# Side-chain changes in a minibinder against CbiX

The target is the sirohydrochlorin cobaltochelatase CbiX from Burkholderiales.

Target sequence: MQREPRNSLGAAPHPPPNPSHMNTTTPRLLLLAHGSRQPEWARPFEAVLAAVRASRPELRVELAYLESMQPSLAQALLEAGAAGCTQLHLVPLFLGAGGHLQRDIPQAVRDAQLQHPHLTVRVAAAAGDSPDIVAALAAYALRCAQG

Starting binder sequence: GNHDDDDEDDEEMERFFQELMDERFRRLMELMENGSDEEEILVAFIAFLMAMDMYMDFREEKKKKKKKKKK

In silico complex, binder last:
């Protein structure tokens, strides 16, 4: 019976609460969103985070913000490096690869890697290339044609 | 335009994009709170992300213009 509670609970003491060697074999997933001081701004992004954690409770998944909210991207990268993370997948919750993807994100990654040279960060493509996003846009277009 | 026209147009355009993003955010929040259909929520989320991208891209272009003026 222990197998279900460990995965469902996430941070069981023995293997999953990020012992150093477990971190080095499983990449950390970092979701990245733009921040805003708008009340409740975090809620849709936290819903994505919760859905990922529910689907894959064994993955270490965190959410960070480019501005206005905590943790910042820089803080999350530095925390990962200090915790011994060697591989991190950065997933921008943006549709396009605008100027932030070409400037601000690479700078934060370089800064974190200077302090933690063992950390490899792979930045995922923008969400607009996802088949699920394309399907949602197609559904939207079809709805507009009906209306 | 010239320097002064660009500044005023940039301020007005930034407000426009921010208001669009805020409107799409409110719509998304309403649908999520109402437990609306998953497809409708996903479409609203995409619409919100599009408006957010437009706003953030415009702010980045403003930063580039200010750096050029200082040089």

Every structure here is a prediction, and every outcome is computed from such models rather than measured.

## 1. Binder positions 49 and 64

The variant p.Leu49Phe + p.Lys64Arg is strongly disfavored by the calculation, so the starting design remains the incumbent. In the binder's second helix, Leu49 rests against target Leu95, while Lys64 has no lasting contact. The variant cannot be placed reliably on the target. A rigid ring may fit poorly at position 49, but the two changes are not separated.

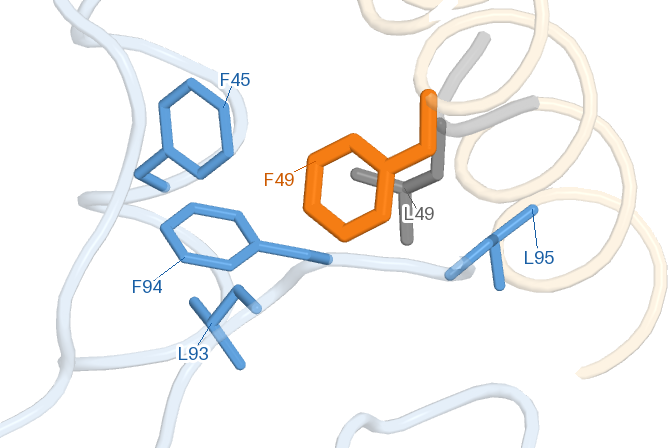
The change p.Leu49Phe, with the old side chain in gray, the new one in orange, and target Phe45, Leu93, Phe94 and Leu95 in blue. Dashes in these pictures mark polar contacts in a single prediction; the description keeps to bonds found in a majority of the models.

## 2. Binder positions 33 and 48

With p.Glu33Tyr + p.Phe48Met, predicted affinity decreases sharply. In the incumbent, Glu33 forms a salt bridge with target Arg43 while lying near the like-charged target Glu40, and Phe48 meets target Trp41 and Phe45. No dependable complex emerges for the variant. Losing the charge pair, the aromatic packing or both could explain this, and neither change is kept.

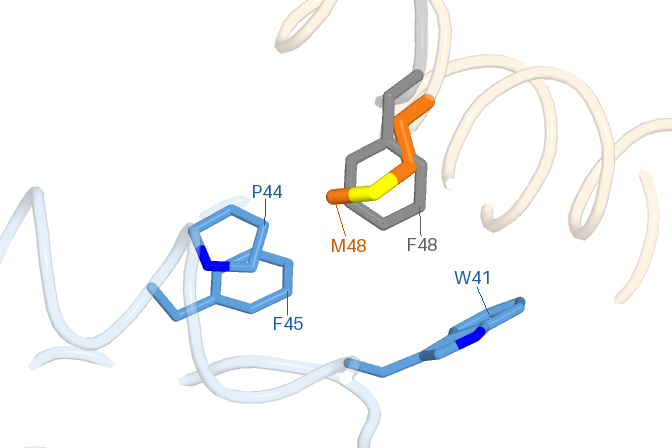
The change p.Phe48Met beside target Trp41, Pro44 and Phe45.

## 3. Binder position 45

The change p.Phe45Tyr is predicted to be damaging and is dropped. The binder's Phe45 sits against a nonpolar patch formed by the target's Pro44, Phe45 and Val48; with tyrosine, the binding geometry becomes uncertain. The only addition is a hydroxyl, which probably lacks room or a hydrogen-bond partner there.

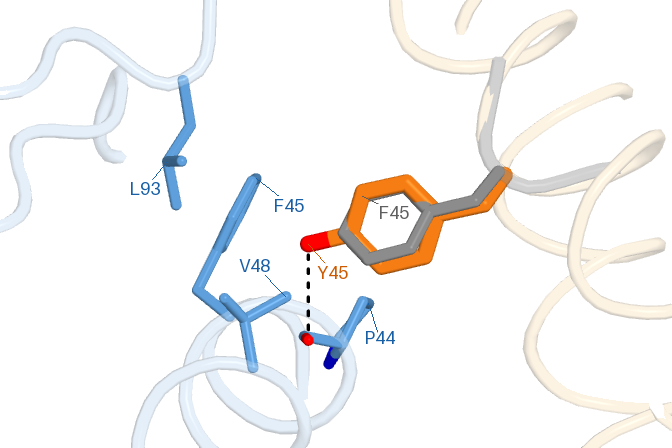
The binder change p.Phe45Tyr with target Pro44, Phe45, Val48 and Leu93.

## 4. Binder position 52

Predicted affinity increases with p.Met52Gln, and this variant becomes the incumbent. Binder Met52 touches target His34 and Trp41, whereas glutamine keeps only His34. In the binder's first helix, Met29 trades target Glu40 for Pro44, and Phe25 loses target Gln38. An amide may suit the polar histidine better than a thioether does, although no new hydrogen bond appears to support that reading.

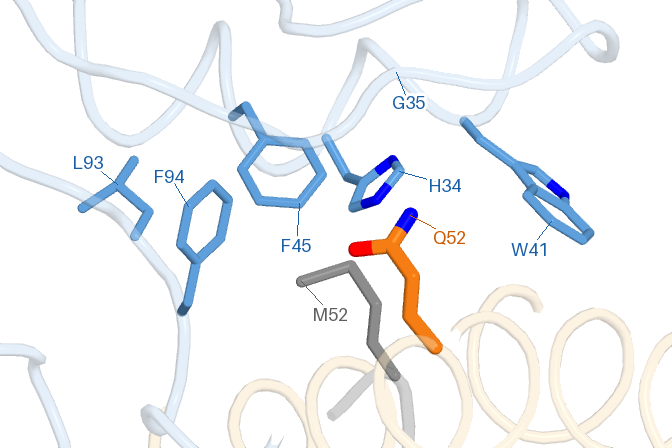
The change p.Met52Gln among target residues including His34, Gly35 and Trp41.

## 5. Binder positions 40 and 49

The calculation heavily disfavors p.Glu40Met + p.Leu49Trp, and the incumbent stands. Binder position 40 goes from no stable contact to grazing target Arg143. Binder Trp49 keeps leucine's contacts with target Phe45 and Leu95, adds Leu93 and Ala127, and hydrogen-bonds to the Leu93 backbone. Binder Asp53 also gains a hydrogen bond to target His34 and packing against Leu95. These added contacts do not explain the outcome; strain from the bulky indole is one possibility.

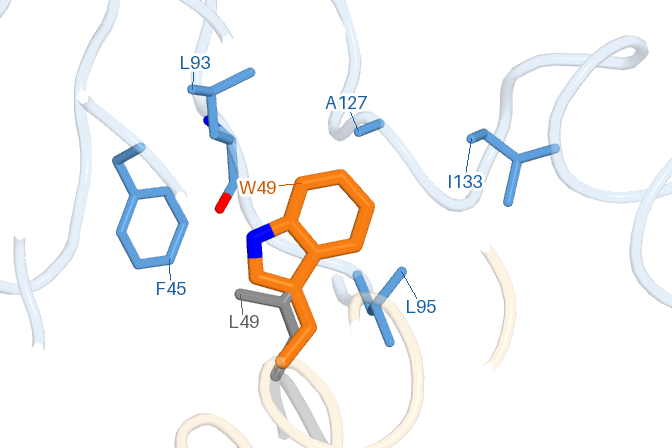
The change p.Leu49Trp with target Phe45, Leu93, Leu95, Ala127 and Ile133.

## 6. Binder position 29

The change p.Met29Gly is predicted to be severely damaging and is discarded. Met29, in the binder's first helix, lies against target Arg43 and Pro44, and the glycine variant has no trustworthy placement. Glycine removes the side chain and also frees the backbone, so a destabilized helix is a plausible cause.

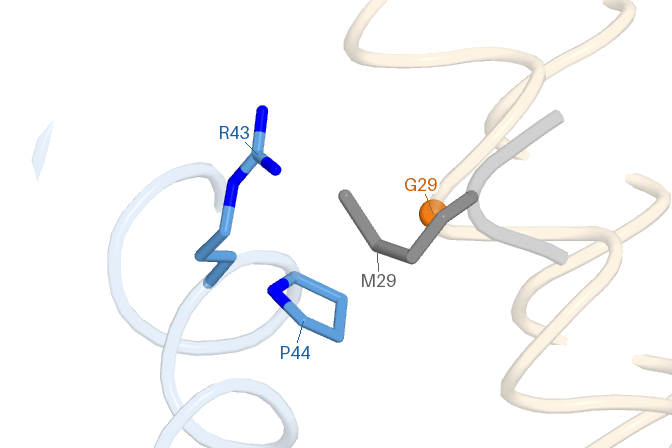
The change p.Met29Gly next to target Arg43 and Pro44.

## 7. Binder position 22

Predicted affinity is essentially unchanged by p.Asp22Glu, so the incumbent stays. Binder Asp22 only brushes target Gln38 and Trp41, while the longer glutamate settles against Trp41. Elsewhere, binder Glu60 loses its salt bridge to target Arg103. The gain and the loss may offset each other.

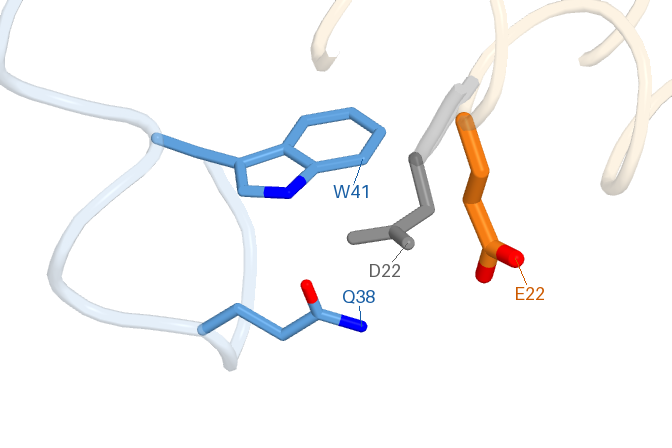
The change p.Asp22Glu near target Gln38 and Trp41.

## 8. Binder positions 48, 50 and 59

Combining p.Phe48Trp + p.Met50Phe + p.Arg59His brings a large decrease in predicted affinity, and none is kept. The incumbent's Phe48 contacts target Trp41 and Phe45, its Met50 contacts target Leu95, and its Arg59 forms a salt bridge with target Glu67. The variant yields no reliable complex. Crowding by the two larger rings and loss of the positive charge are both possible causes.

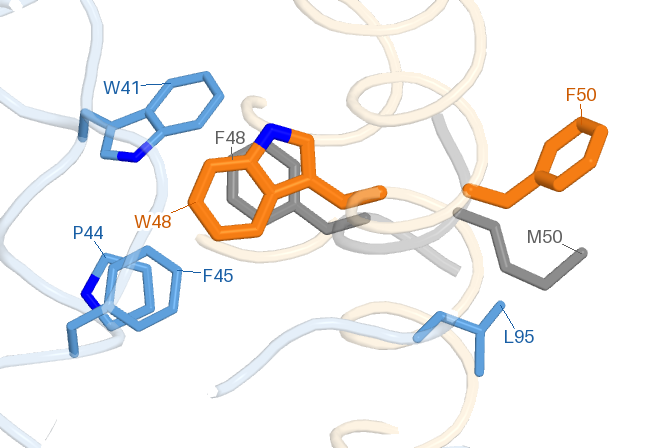
The changes p.Phe48Trp + p.Met50Phe with target Trp41, Pro44, Phe45 and Leu95.

## 9. Binder position 46

The change p.Ile46Val is predicted to be tolerated, without displacing the incumbent. Valine is one carbon smaller yet reaches the same target residues, Leu95, Ile133 and Leu137, and binder Val43 picks up target Ala136. This hydrophobic patch appears to allow some latitude in aliphatic shape.

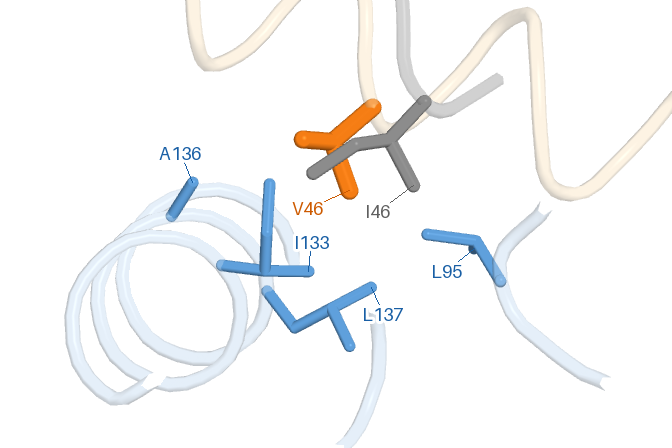
The change p.Ile46Val against target Leu95, Ile133, Ala136 and Leu137.

## 10. Binder position 18

The calculation disfavors p.Gln18Gly, and glutamine stays. Neither residue holds a contact with the target from this site in the binder's first helix, so the interface offers no explanation. Glycine's low helix propensity may weaken the scaffold that presents the contacting residues.

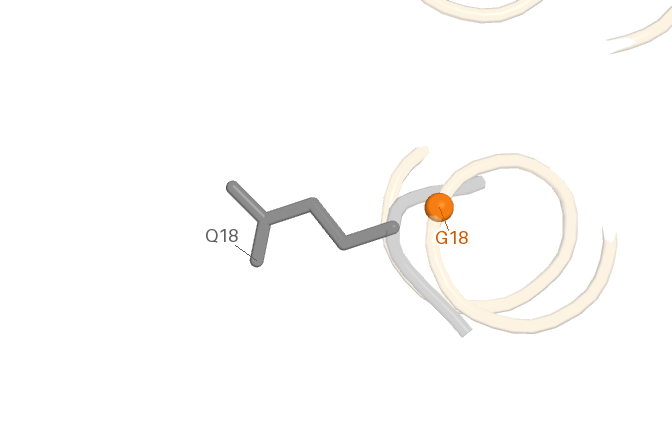
The change p.Gln18Gly, with no target residue near enough to be drawn.

## 11. Binder positions 39 and 43

For p.Glu39Tyr + p.Val43Leu, predicted affinity decreases, and the incumbent is retained. Binder Glu39 skims target Ala139, Tyr140 and Arg143, whereas tyrosine lies against Ala136 and Arg143. Binder Leu43 keeps valine's contact with target Tyr140 but loses Leu137. Binder Asp53 also loses its hydrogen bond to the target Leu95 backbone, suggesting that added bulk at this end shifts the second helix.

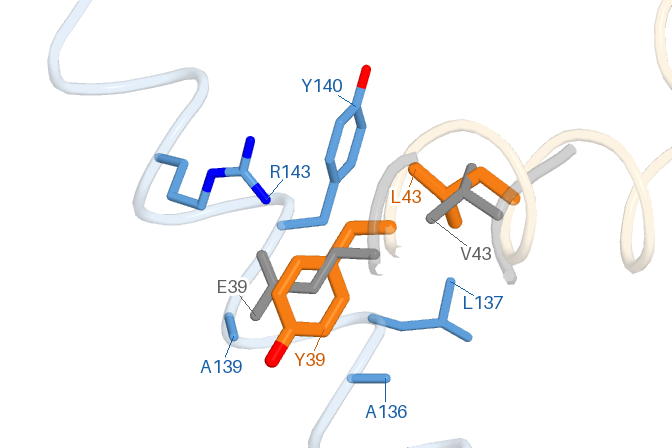
The changes p.Glu39Tyr + p.Val43Leu along target Ala136, Leu137, Ala139, Tyr140 and Arg143.

## 12. Binder positions 21, 22 and 29

The variant p.Met21Gln + p.Asp22Glu + p.Met29Ala is predicted to be advantageous, and all three changes enter the incumbent. Binder Gln21 preserves methionine's contact with target Trp41, and Glu22 turns a glancing contact with that ring into a firmer one. Binder Ala29 gives up packing against target Arg43 and Pro44, only grazing Arg43.

No single change can take the credit, and p.Asp22Glu alone is neutral in variant 7. Still, a long side chain at position 29 is dispensable here, which suggests that glycine's cost in variant 6 comes from backbone flexibility.

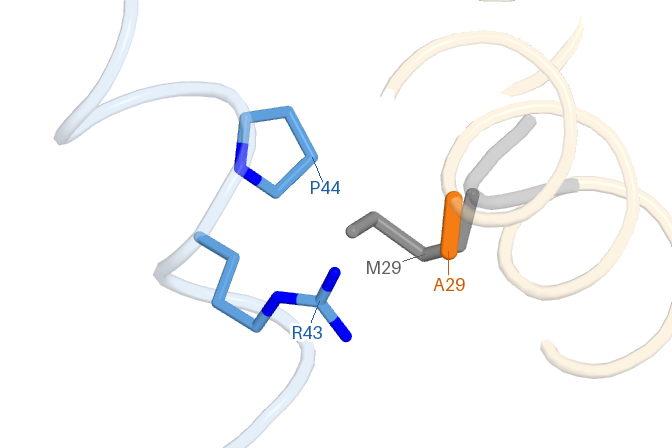
The change p.Met29Ala beside target Arg43 and Pro44.

## 13. Binder positions 46 and 56

The pair p.Ile46Leu + p.Met56Tyr is favored by the calculation and is carried forward. Binder Leu46 holds target Ile133 and Leu137 but lets go of Leu95, while binder Leu49 moves from target Leu95 to Leu93. Where binder Met56 touches target His34 and His100, tyrosine meets His34 and Glu67 and hydrogen-bonds to the Gly35 backbone. A ring with a polar tip plausibly suits these polar loops, though its contribution is not isolated.

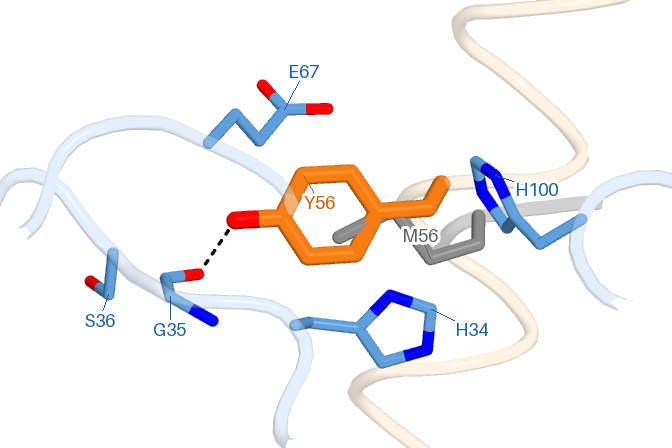
The change p.Met56Tyr with target His34, Gly35, Ser36, Glu67 and His100.

## 14. Binder positions 25, 32 and 46

Under p.Phe25Leu + p.Met32Leu + p.Leu46Phe, predicted affinity decreases steeply, leaving the incumbent in place. Binder Phe25 spans target Glu40, Trp41 and Pro44; binder Met32 also meets Pro44; and binder Leu46 contacts target Ile133 and Leu137. The variant's docking is unresolved. It may lose a needed flat surface at position 25 or overfill the site at 46.

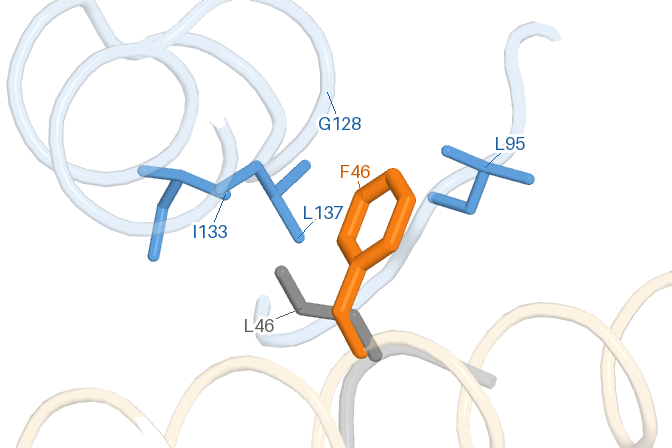
The change p.Leu46Phe among target Leu95, Gly128, Ile133 and Leu137.

## 15. Binder position 48

The change p.Phe48Thr is predicted to be damaging and is not adopted. Binder Phe48 lies against target Trp41 and Phe45, while threonine makes no persistent contact. Binder Phe25 shifts from target Glu40 to target Phe45, and binder Glu33 loses its salt bridge to target Arg43. A short, polar side chain probably leaves this aromatic cluster underfilled.

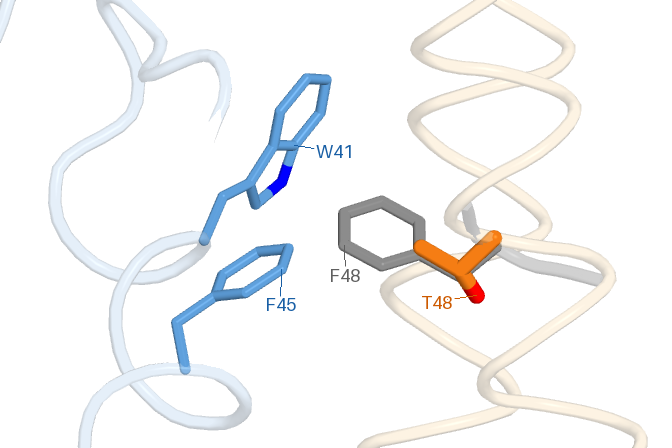
The change p.Phe48Thr facing target Trp41 and Phe45.

## 16. Binder positions 29, 46 and 53

The variant p.Ala29Gly + p.Leu46Arg + p.Asp53Asn is strongly disfavored by the calculation and is set aside. In the incumbent, Ala29 grazes target Arg43, Leu46 meets target Ile133 and Leu137, and Asp53 touches target Leu95 while hydrogen-bonding to target His34 and the Leu95 and Gly96 backbone.

No credible bound arrangement is found, and each change could contribute. Glycine can loosen a helix, arginine brings charge to a hydrophobic patch, and asparagine replaces one hydrogen-bond acceptor with a donor.

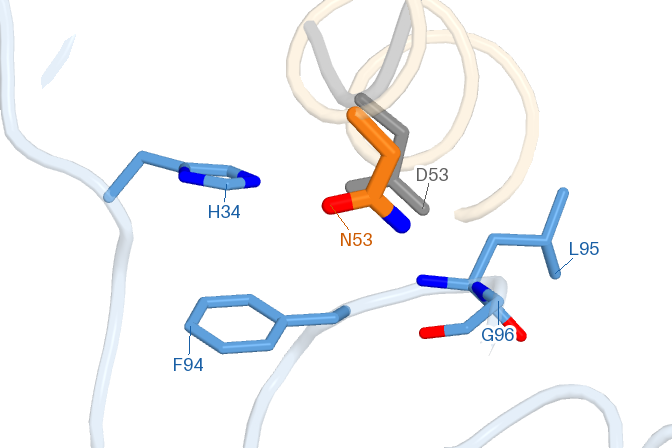
The change p.Asp53Asn, with the variant laid onto the earlier design's pose, near target His34, Phe94, Leu95 and Gly96.

## 17. Binder position 60

With p.Glu60Lys, predicted affinity increases, giving a new incumbent. Binder Glu60 makes only marginal contact with target His100 and Arg103, whereas lysine lies along His100 and forms a salt bridge with target Asp104. That charge pair is a likely source of the gain.

Binder Leu49 also gains target Phe94, and binder Tyr56 gains target Leu66 and Leu101 while losing its hydrogen bond to Gly35. The salt bridge from binder Glu33 to target Arg43 disappears.

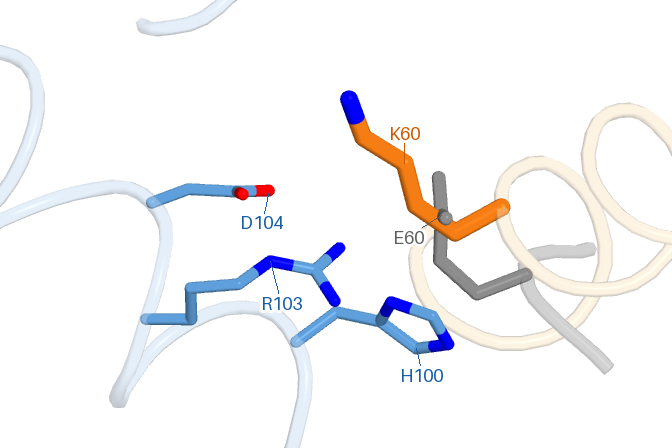
The change p.Glu60Lys with target His100, Arg103 and Asp104.

## 18. Binder position 49

The change p.Leu49Met is predicted to be tolerated, with no clear gain, so leucine stays. Both side chains contact target Phe45, Leu93, Phe94 and Leu95, although binder Glu39 stops packing against target Arg143. Flexible methionine can presumably adapt to the space that leucine fills.

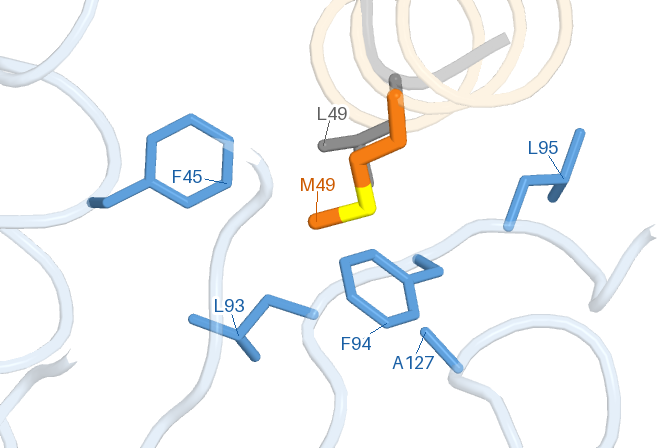
The change p.Leu49Met among target Phe45, Leu93, Phe94, Leu95 and Ala127.

## The final design

The best design is variant 17, which carries p.Met21Gln + p.Asp22Glu + p.Met29Ala + p.Ile46Leu + p.Met52Gln + p.Met56Tyr + p.Glu60Lys. The calculation strongly favors it over the start and models its interface with confidence.

Final binder sequence: GNHDDDDEDDEEMERFFQELQEERFRRLAELMENGSDEEEILVAFLAFLMAQDMYYDFRKEKKKKKKKKKK

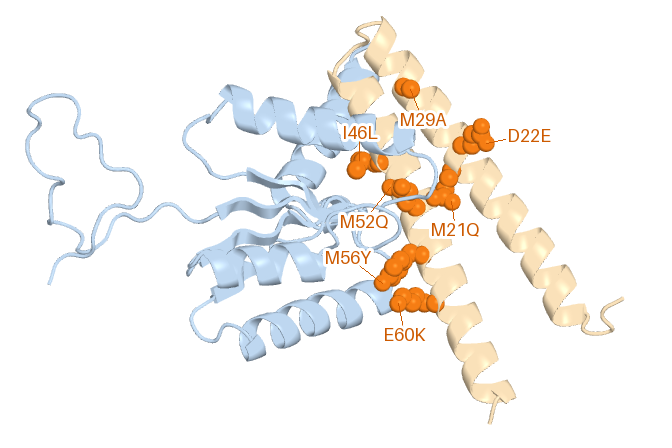
The whole final complex, with the target in pale blue, the binder in pale orange, and side chains that differ from the start as orange spheres.

## What this target wants from a binder

The predictions favor a hydrophobic core with polar partners beside it. Binder phenylalanines 25, 45 and 48 cover the target helix bearing Trp41, Pro44, Phe45 and Val48, and single changes support phenylalanine at both 45 and 48. Binder positions 46 and 49 cover target Leu93 to Leu95, Ile133 and Leu137. They suit nonaromatic hydrophobic side chains: leucine, isoleucine or valine at 46, and leucine or methionine at 49.

Further along the second helix, the models favor binder Gln52 beside target His34 and binder Lys60 paired with target Asp104, each supported by a single change. In the final model, binder Asp53 hydrogen-bonds to target His34 and the Leu95 and Gly96 backbone, binder Tyr56 hydrogen-bonds to target Asp104, and binder Arg59 pairs with target Glu67. These three look worth keeping, though none is tested alone. In the binder's first helix, Gln21, Glu22 and Ala29 are favored as a set.

The predictions argue against glycine in the first helix, even away from the interface, and against tyrosine at binder position 45 or threonine at 48. With less certainty, because other changes accompany them, they also disfavor aromatic rings at 46 and 49, charge at 46, and extra bulk at 39 and 43. Side chains that match the size and polarity of their target patch appear to matter more for predicted affinity than added contacts do.